The target is an arsenate reductase from Bacteroidota, a glutaredoxin-linked enzyme. Its site combines two helical stretches with neighboring loops, offering acidic, basic and nonpolar side chains to the binder, an antibody Fv.

Target sequence: MITIYHNNRCSKSRSGLEIVENSGKPFEVKKYLEDVPSEEELKNIISLLKIEPIELVRKNEVIWKENYKGKVLSDAEIISAMIQNPKLIERPIVVNGNQAIIGRPQEKILEIL

Starting antibody: VH: DVQLQESGPGLVKPSQSLSLTCSVTGYSITRVAIWNWIRQFPGNKLEWMGYIMNNGNTSYNPSLKNRVSITRDTSKNQFFLKLNSVTAEDTARYYCTRLYSTDLYWGQGTLVTVSA VL: DIVMTQSQKFMSTSVGDRVSITCKASQNDDIDVAWYQQKPGQSPKLLIYSTSDRHTGVPDRFTGSGSGTDFTLTINNMKSEDLADYFCQQGLISPGTFGAGTKLELK

Predicted structure:
């Protein structure tokens, strides 16, 4: 079962969705801005991505620059920031079983299909 | 090593169909990848025409207005381009490519001239 | 559709120069850019993807930069083997549009 964390206003997310749709594999779409991931769900995603939490943050967002930039933050605080402000979460994220990838460029999604 | 080789008629008459074959060695076209056709016009402009995925699903450039179709023969490890109702404006060098993640392999390209 | 415009078709340059090739997108839709090199008689080769990431084996004298609608491929310390056509592309697949290309020539 493939899950894509999707924002339809993002061209990379739309292109990632196309790849997942055309894969022919069963999938679900999570609109993470409307249905925000739980702390447990986001921790699992970060673990599957094999990244540090800060690497999932969209640092050019005004919310980040105004409220978090320049502060020393724990991993838990960074995860909390993304949960409270889901626009901070980089997209698209594709999860397939025990594998996950950020679809940037979207063609990297092929690696986990 | 993956290798792609385009083949087909080098000359096609206007209003007819252009048909090309991409023969693939070193990688099965049923393994995960995106298999594209891209053409290069006189003057070097490049245009993506469409792809076929490893499962046979296709996506096409809307600017080609349903003139294009891409099919495959998995037993021969080949995929095909068909372009209908050609005009002189379809004269180009046609490439097939294999895209897996950021790995992009190009064939050598084949020149197709559309002339009466 | 996003149109990628390379405003200069030709650029005259010399070995050792710093050369900047520009590409402009018609709209800002959270895009990134790939850059390709094509030498005479050869197929295009991927140099840069995701605006600034060098493809495997690409020398570090090639750098990509830009954001929004304005993107640049920079060649530092240009070498004779760098004389080629250079193309930008929005994305790597559908509806990946290409710029018309820029040819680097010796003065």
């Amino acid at each position: 079962m493939i899950t894509i964390y999707h924002n339809n206003r993002c061209s990379k997310s739309r292109s990632g969705l196309e790849i997942v749709e055309n894969s022919g594999k069963p999938f679900e779409v999570k609109k993470y801005l409307e249905d925000v991931p739980s702390e447990e769900e986001l921790k699992n995603i970060i673990s599957l991505l094999k990244i540090e939490p800060i690497e999932l943050v969209r640092k050019n967002e005004v919310i980040w620059k105004e409220n978090y930039k320049g502060k020393v933050l724990s991993d838990a605080e960074i995860i909390s920031a993304m949960i409270q402000n889901p626009k901070l979460i980089e997209r698209p994220i594709v999860v397939n079983g025990n594998q996950a990838i950020i679809g940037r460029p979207q063609e990297k999604i092929l690696e986990i299909l | 090593d993956v290798q792609l080789q385009e083949s087909g008629p080098g000359l096609v008459k206007p209003s007819q169909s252009l048909s090309l074959t991409c023969s693939v060695t070193g990688y099965s076209i049923t393994r995960v990848a995106i298999w594209n056709w891209i053409r290069q016009f006189p003057g070097n402009k490049l245009e993506w025409m469409g792809y076929i995925m490893n499962n046979g699903n296709t996506s096409y450039n809307p600017s080609l207005k349903n003139r294009v179709s891409i099919t495959r023969d998995t037993s021969k490890n080949q995929f095909f381009l068909k372009l209908n109702s050609v005009t002189a404006e379809d004269t180009a060098r046609y490439y097939c490519t294999r895209l897996y993640s950021t790995d992009l392999y190009w064939g050598q390209g084949t020149l197709v001239t559309v002339s009466a | 559709d996003i149109v990628m415009t390379q405003s200069q078709k030709f650029m005259s340059t010399s070995v050792g120069d710093r050369v900047s090739i520009t590409c402009k997108a018609s709209q800002n839709d959270d895009i990134d850019v790939a850059w390709y090199q094509q030498k005479p008689g050869q197929s295009p080769k991927l140099l840069i993807y995701s605006t600034s990431d060098r493809h495997t084996g690409v020398p570090d004298r090639f750098t990509g930069s830009g954001s929004g609608t304005d993107f640049t491929l920079t060649i530092n310390n240009m070498k004779s083997e760098d004389l080629a056509d250079y193309f930008c592309q929005q994305g790597l697949i559908s509806p990946g549009t290409f710029g018309a290309g820029t040819k680097l020539e010796l003065k």

All structures and changes in binding here are predictions, not measurements. Residues are numbered sequentially along each chain, rather than by an antibody convention. Each step mutates the reference, the best design so far, and is compared with it.

## Step 1: Two polar contacts

Heavy-chain Tyr51→Asn is paired with light-chain Asp29→Val. The tyrosine hydrogen-bonds to target Glu18 and Asn22, while the aspartate forms a salt bridge with target Arg14 and a backbone hydrogen bond to Ser11.

The variant scores far below the reference, and no reliable pose emerges. Shorter reach at 51 or lost charge at 29 could be responsible.

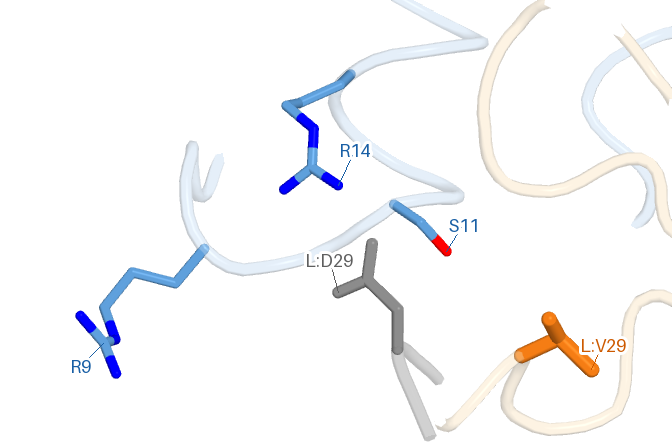
Light-chain Asp29→Val, overlaid on the earlier pose near target Ser11 and Arg14, with the old side chain gray, the new one orange and target residues blue. In every panel, a dashed line is a polar contact in that particular model; the text counts only contacts that most of the models share.

## Step 2: Serine and isoleucine

Heavy-chain Ser59→Thr alters a hydrogen-bond partner of target Glu18, and light-chain Ile93→Leu alters a residue resting against target Ile19 and Glu107.

Predicted binding is essentially unchanged, so the reference stays. Thr59 bonds to Asn22 instead and Leu93 keeps both neighbors, suggesting an even exchange.

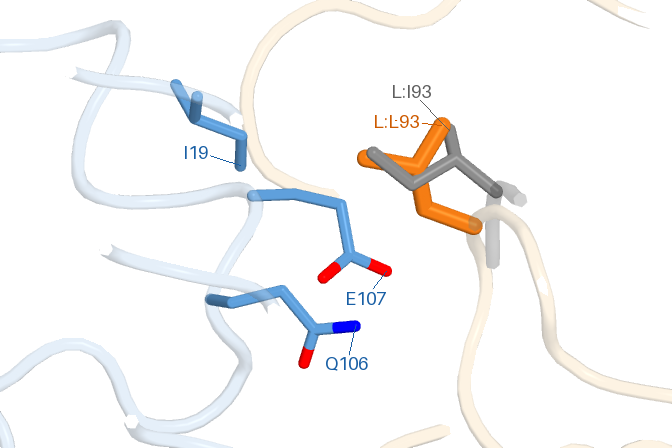
Light-chain Ile93→Leu beside target Ile19 and Glu107.

## Step 3: Positions 101 and 29

Heavy-chain Ser101→Phe accompanies light-chain Asp29→Asn. The serine hydrogen-bonds to target Glu111, and the aspartate engages target Ser11 and Arg14.

Predicted affinity decreases sharply, and the antibody cannot be placed with confidence. A bulky ring lacking a hydroxyl may suit Glu111 poorly, though the lost charge at 29 may also contribute.

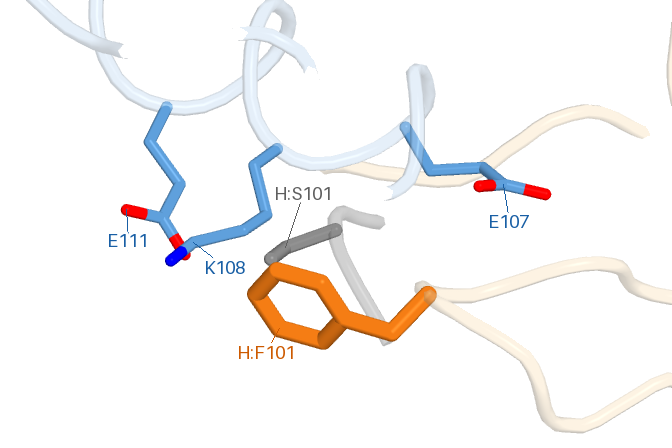
Heavy-chain Ser101→Phe near target Glu107, Lys108 and Glu111.

## Step 4: Histidines in CDR-L3

The mutations are light-chain Ile93→His and Ser94→His. Ile93 lies against target Ile19 and Glu107, whereas Ser94 only grazes Glu18.

The pair scores about level with the reference and is not kept. His93 adds contact with Gln106 and a hydrogen bond to Glu107, but His94 makes only glancing contacts and heavy-chain Tyr51 loses its bond to Glu18. Gain and loss may cancel.

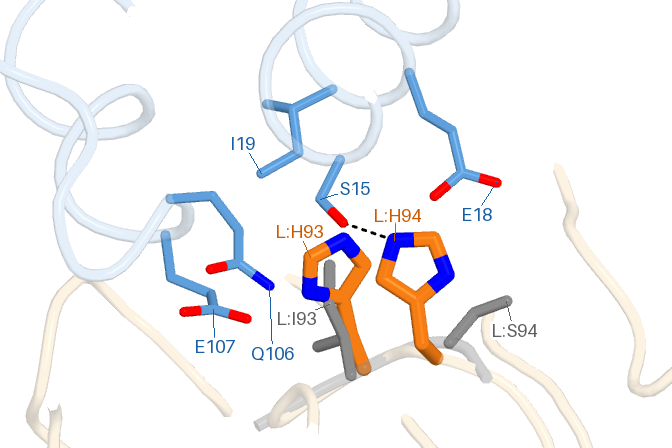
Light-chain Ile93→His and Ser94→His among target Glu18, Ile19, Gln106 and Glu107.

## Step 5: Two leucines

Heavy-chain Leu99→Val and light-chain Leu92→Phe change two residues that both touch target Glu107.

Predicted binding is improved, and this becomes the reference. Both positions retain Glu107, Phe92 also reaches target Pro105, and heavy-chain Ile34 now meets target Ile19. Aromatic rings pack well against proline, a plausible benefit, although the two mutations share the credit.

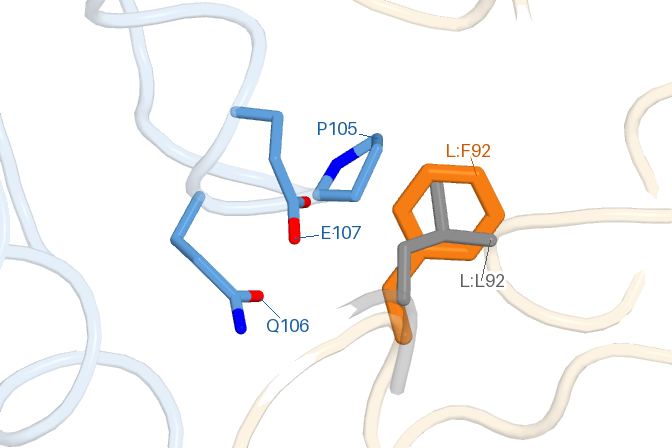
Light-chain Leu92→Phe beside target Pro105 and Glu107.

## Step 6: Aspartates in CDR-L1

Light-chain Asp29→Asn comes with light-chain Asp32→Ala. In the current reference, these aspartates form salt bridges with target Arg14 and Arg104, respectively.

The variant scores below the reference. Asn29 makes a backbone hydrogen bond with Ser11, Ala32 touches Lys12, and light-chain Asp30 gains contact with target Cys10. These apparently cannot replace two negative charges facing a basic patch.

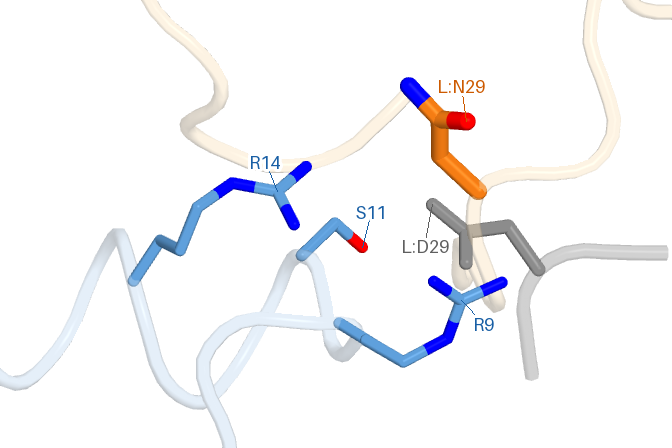
Light-chain Asp29→Asn near target Arg9, Ser11 and Arg14.

## Step 7: Position 102

Heavy-chain Thr102→Val swaps a hydroxyl for a methyl group on a residue touching target Pro105 and Lys108.

With predicted binding effectively unchanged, the reference stands. Valine keeps both contacts, and light-chain Asp29 picks up a hydrogen bond to target Ser11. Shape seems to matter more than the hydroxyl at 102.

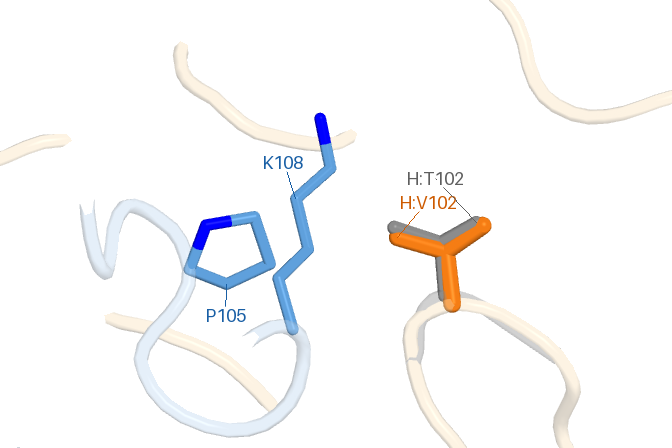
Heavy-chain Thr102→Val against target Pro105 and Lys108.

## Step 8: Three branched side chains

Heavy-chain Ile34→Leu and Thr102→Val join light-chain Ile93→Met. Ile34 touches target Ile19 and Leu110, Thr102 touches Pro105 and Lys108, and Ile93 contacts Glu107, including through a backbone hydrogen bond.

Predicted affinity increases, and all three are carried forward. Leu34 retains only Leu110, Val102 keeps its neighbors, and Met93 just brushes Glu107. These contacts do not explain the gain. Val102 was neutral alone, which points to the other mutations or the combination.

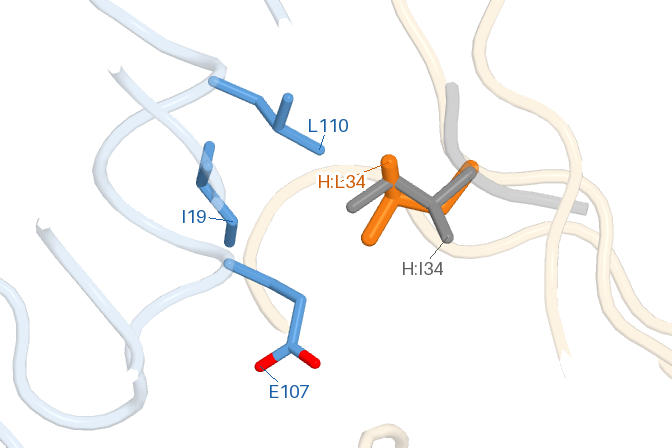
Heavy-chain Ile34→Leu near target Ile19, Glu107 and Leu110.

## Step 9: Positions 101 and 92

Heavy-chain Ser101→Gln is combined with light-chain Phe92→Leu. Ser101 bonds to target Glu111 and, backbone to backbone, to Glu107. Phe92 lies against Pro105 and Glu107.

Predicted binding is greatly reduced. Gln101 still bonds to Glu111 but loses the backbone link, and heavy-chain Tyr100 loses contact with Glu111. Leu92 keeps both neighbors. Together with step 3, this suggests limited room at 101, though neither step isolates that position.

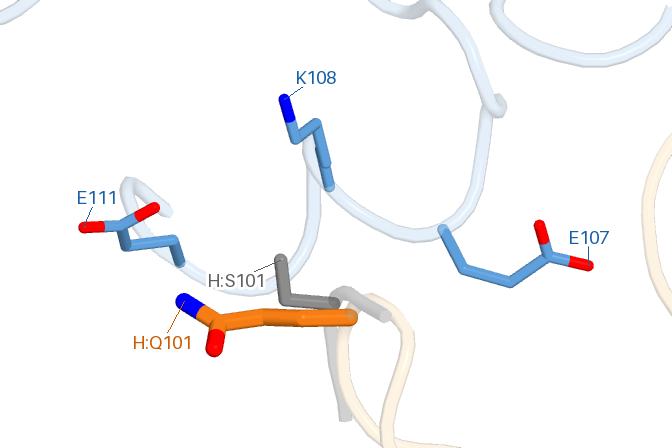
Heavy-chain Ser101→Gln beside target Glu107 and Glu111.

## Step 10: Position 32

Heavy-chain Val32→Ile adds one carbon to a side chain touching target Leu110.

The result scores on a par with the reference and is set aside. Isoleucine also reaches Leu113, but this extra nonpolar contact appears to add little.

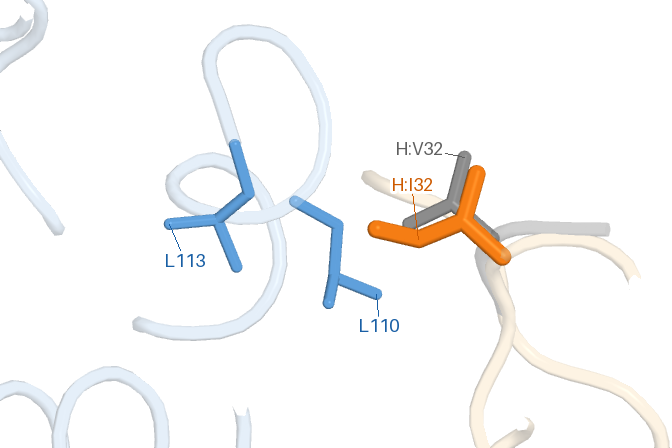
Heavy-chain Val32→Ile next to target Leu110 and Leu113.

## Step 11: Position 95

Light-chain Pro95→His replaces a residue that only skims target Ser15 and Gln106.

This variant scores above the reference and takes its place. His95 rests against target Glu18 and hydrogen-bonds to it. Heavy-chain Tyr51 regains its Glu18 bond, and light-chain Ser94 gains bonds to target Gln106 and Glu107. Histidine probably helps by supplying a donor to the carboxylate, while removing proline may let the loop settle.

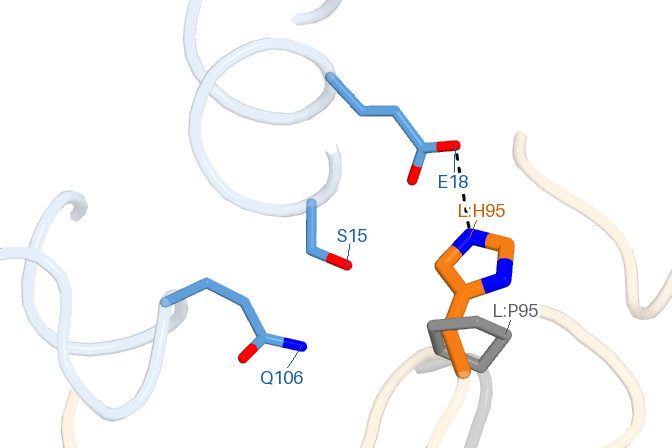
Light-chain Pro95→His near target Ser15, Glu18 and Gln106.

## Step 12: Position 100

Heavy-chain Tyr100→Lys puts a positive charge where a ring covers target Leu110 and Glu111.

Predicted affinity decreases. Lysine makes only faint contact with Leu110 and forms no salt bridge with Glu111. A broad packing surface seems more useful here than a complementary charge.

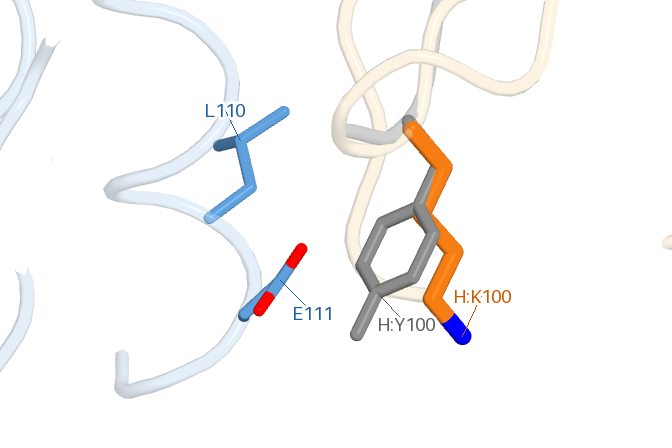
Heavy-chain Tyr100→Lys beside target Leu110 and Glu111.

## Step 13: Positions 51 and 53

Heavy-chain Tyr51→Ile and Met53→Gly both fall in CDR-H2. Tyr51 bonds to target Glu18 and Asn22, and Met53 leans on Asn22 and Ser23.

The pair scores far below the reference. Ile51 scarcely reaches Asn22, Gly53 has no stable contact, and heavy-chain Asn55 and Asn57 each lose a bond to the target backbone. Despite some new packing elsewhere, the loop's hold on this helix end appears to loosen.

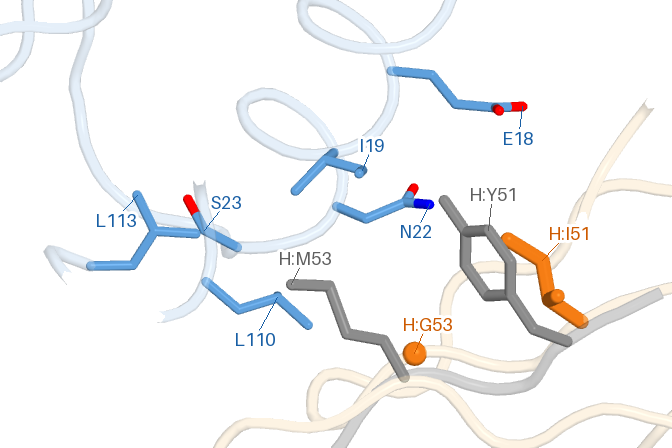
Heavy-chain Tyr51→Ile and Met53→Gly near target Glu18, Asn22 and Ser23.

## Step 14: Positions 32, 51 and 55

The heavy-chain mutations are Val32→Leu, Tyr51→Gln and Asn55→Gln. Val32 touches target Leu110, Tyr51 bonds to Glu18 and Asn22, and Asn55 bonds to the backbone of Asn22 and Ser23.

Predicted binding is severely reduced. Leu32 keeps its contact, but neither glutamine preserves the hydrogen bonds, and heavy-chain Asn57 loses its own. Polarity alone seems insufficient without the appropriate reach.

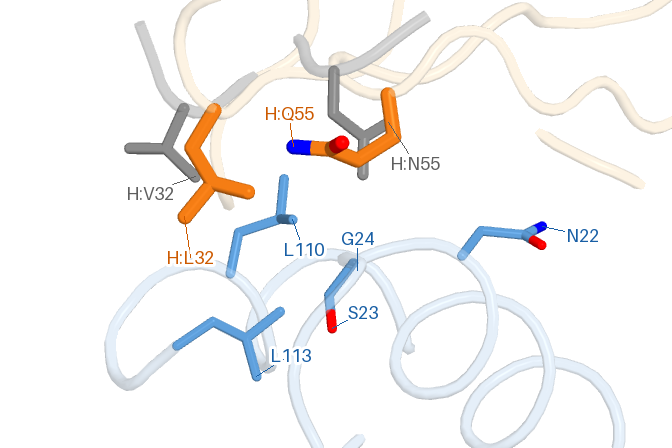
Heavy-chain Val32→Leu and Asn55→Gln near target Asn22, Ser23 and Leu110.

## Step 15: Position 99

Heavy-chain Val99→Tyr enlarges a residue touching target Glu107.

A large decrease in predicted affinity follows. Tyr99 hydrogen-bonds to Glu107, but the pose shifts. New polar contacts form elsewhere, while heavy-chain Met53, Asn55 and Tyr100 lose contacts with target Ser23, Asn22 and Leu110, respectively. The ring is probably too large for this spot.

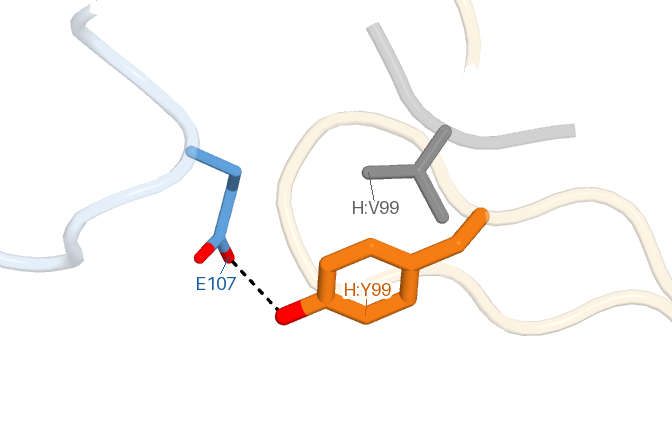
Heavy-chain Val99→Tyr beside target Glu107.

## Step 16: Position 94

Light-chain Ser94→Pro alters a residue that bonds to target Gln106 and Glu107 through both its side chain and its backbone.

Predicted binding is reduced, and the reference is retained. Pro94 keeps a backbone bond to Gln106 but merely rests against Glu107. The likely cause is that proline has neither a hydroxyl nor a backbone NH to donate.

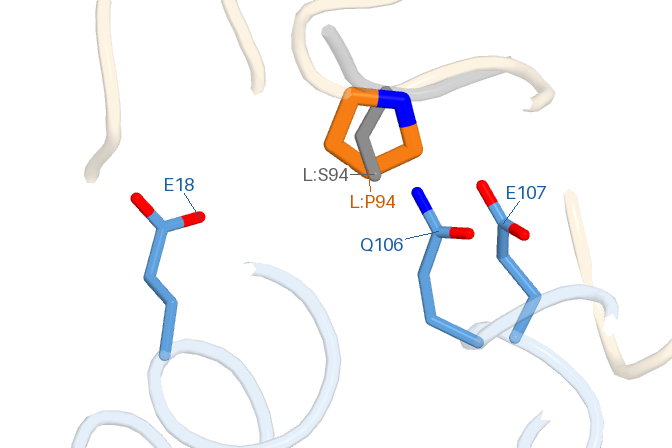
Light-chain Ser94→Pro near target Gln106 and Glu107.

## What the target favors

The best design comes from step 11 and scores far above the start, with a confidently predicted interface. It carries heavy-chain Ile34→Leu, Leu99→Val and Thr102→Val, and light-chain Leu92→Phe, Ile93→Met and Pro95→His.

Final antibody: VH: DVQLQESGPGLVKPSQSLSLTCSVTGYSITRVALWNWIRQFPGNKLEWMGYIMNNGNTSYNPSLKNRVSITRDTSKNQFFLKLNSVTAEDTARYYCTRVYSVDLYWGQGTLVTVSA VL: DIVMTQSQKFMSTSVGDRVSITCKASQNDDIDVAWYQQKPGQSPKLLIYSTSDRHTGVPDRFTGSGSGTDFTLTINNMKSEDLADYFCQQGFMSHGTFGAGTKLELK

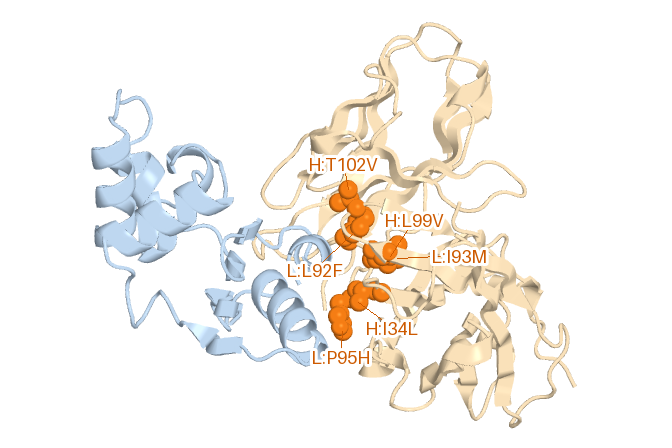
The final complex, with the target pale blue, the antibody pale orange and side chains that differ from the start as orange spheres.

Around target Glu18, Asn22 and Ser23, the predictions favor well-placed hydrogen bonds from heavy-chain Tyr51, Asn55 and Asn57 and light-chain His95, supported by packing from heavy-chain Met53. Every variant replacing Tyr51 scores far lower, although each has other mutations too.

From target Pro105 to Glu111, they favor aromatic rings at heavy-chain 100 and light-chain 92, aliphatic side chains at heavy-chain 32, 34 and 99, and serines at heavy-chain 101 and light-chain 94. The target's arginines are best met by light-chain aspartates at 29, 30 and 32, with Asp30 bridging Arg58, Arg91 and Arg104 despite nearby Glu90.

Heavy-chain 32, 59 and 102 and light-chain 93 appear to tolerate modest changes. The predictions argue against bulk at heavy-chain 99 and probably 101, lysine at heavy-chain 100, proline at light-chain 94, and removing charge from CDR-L1.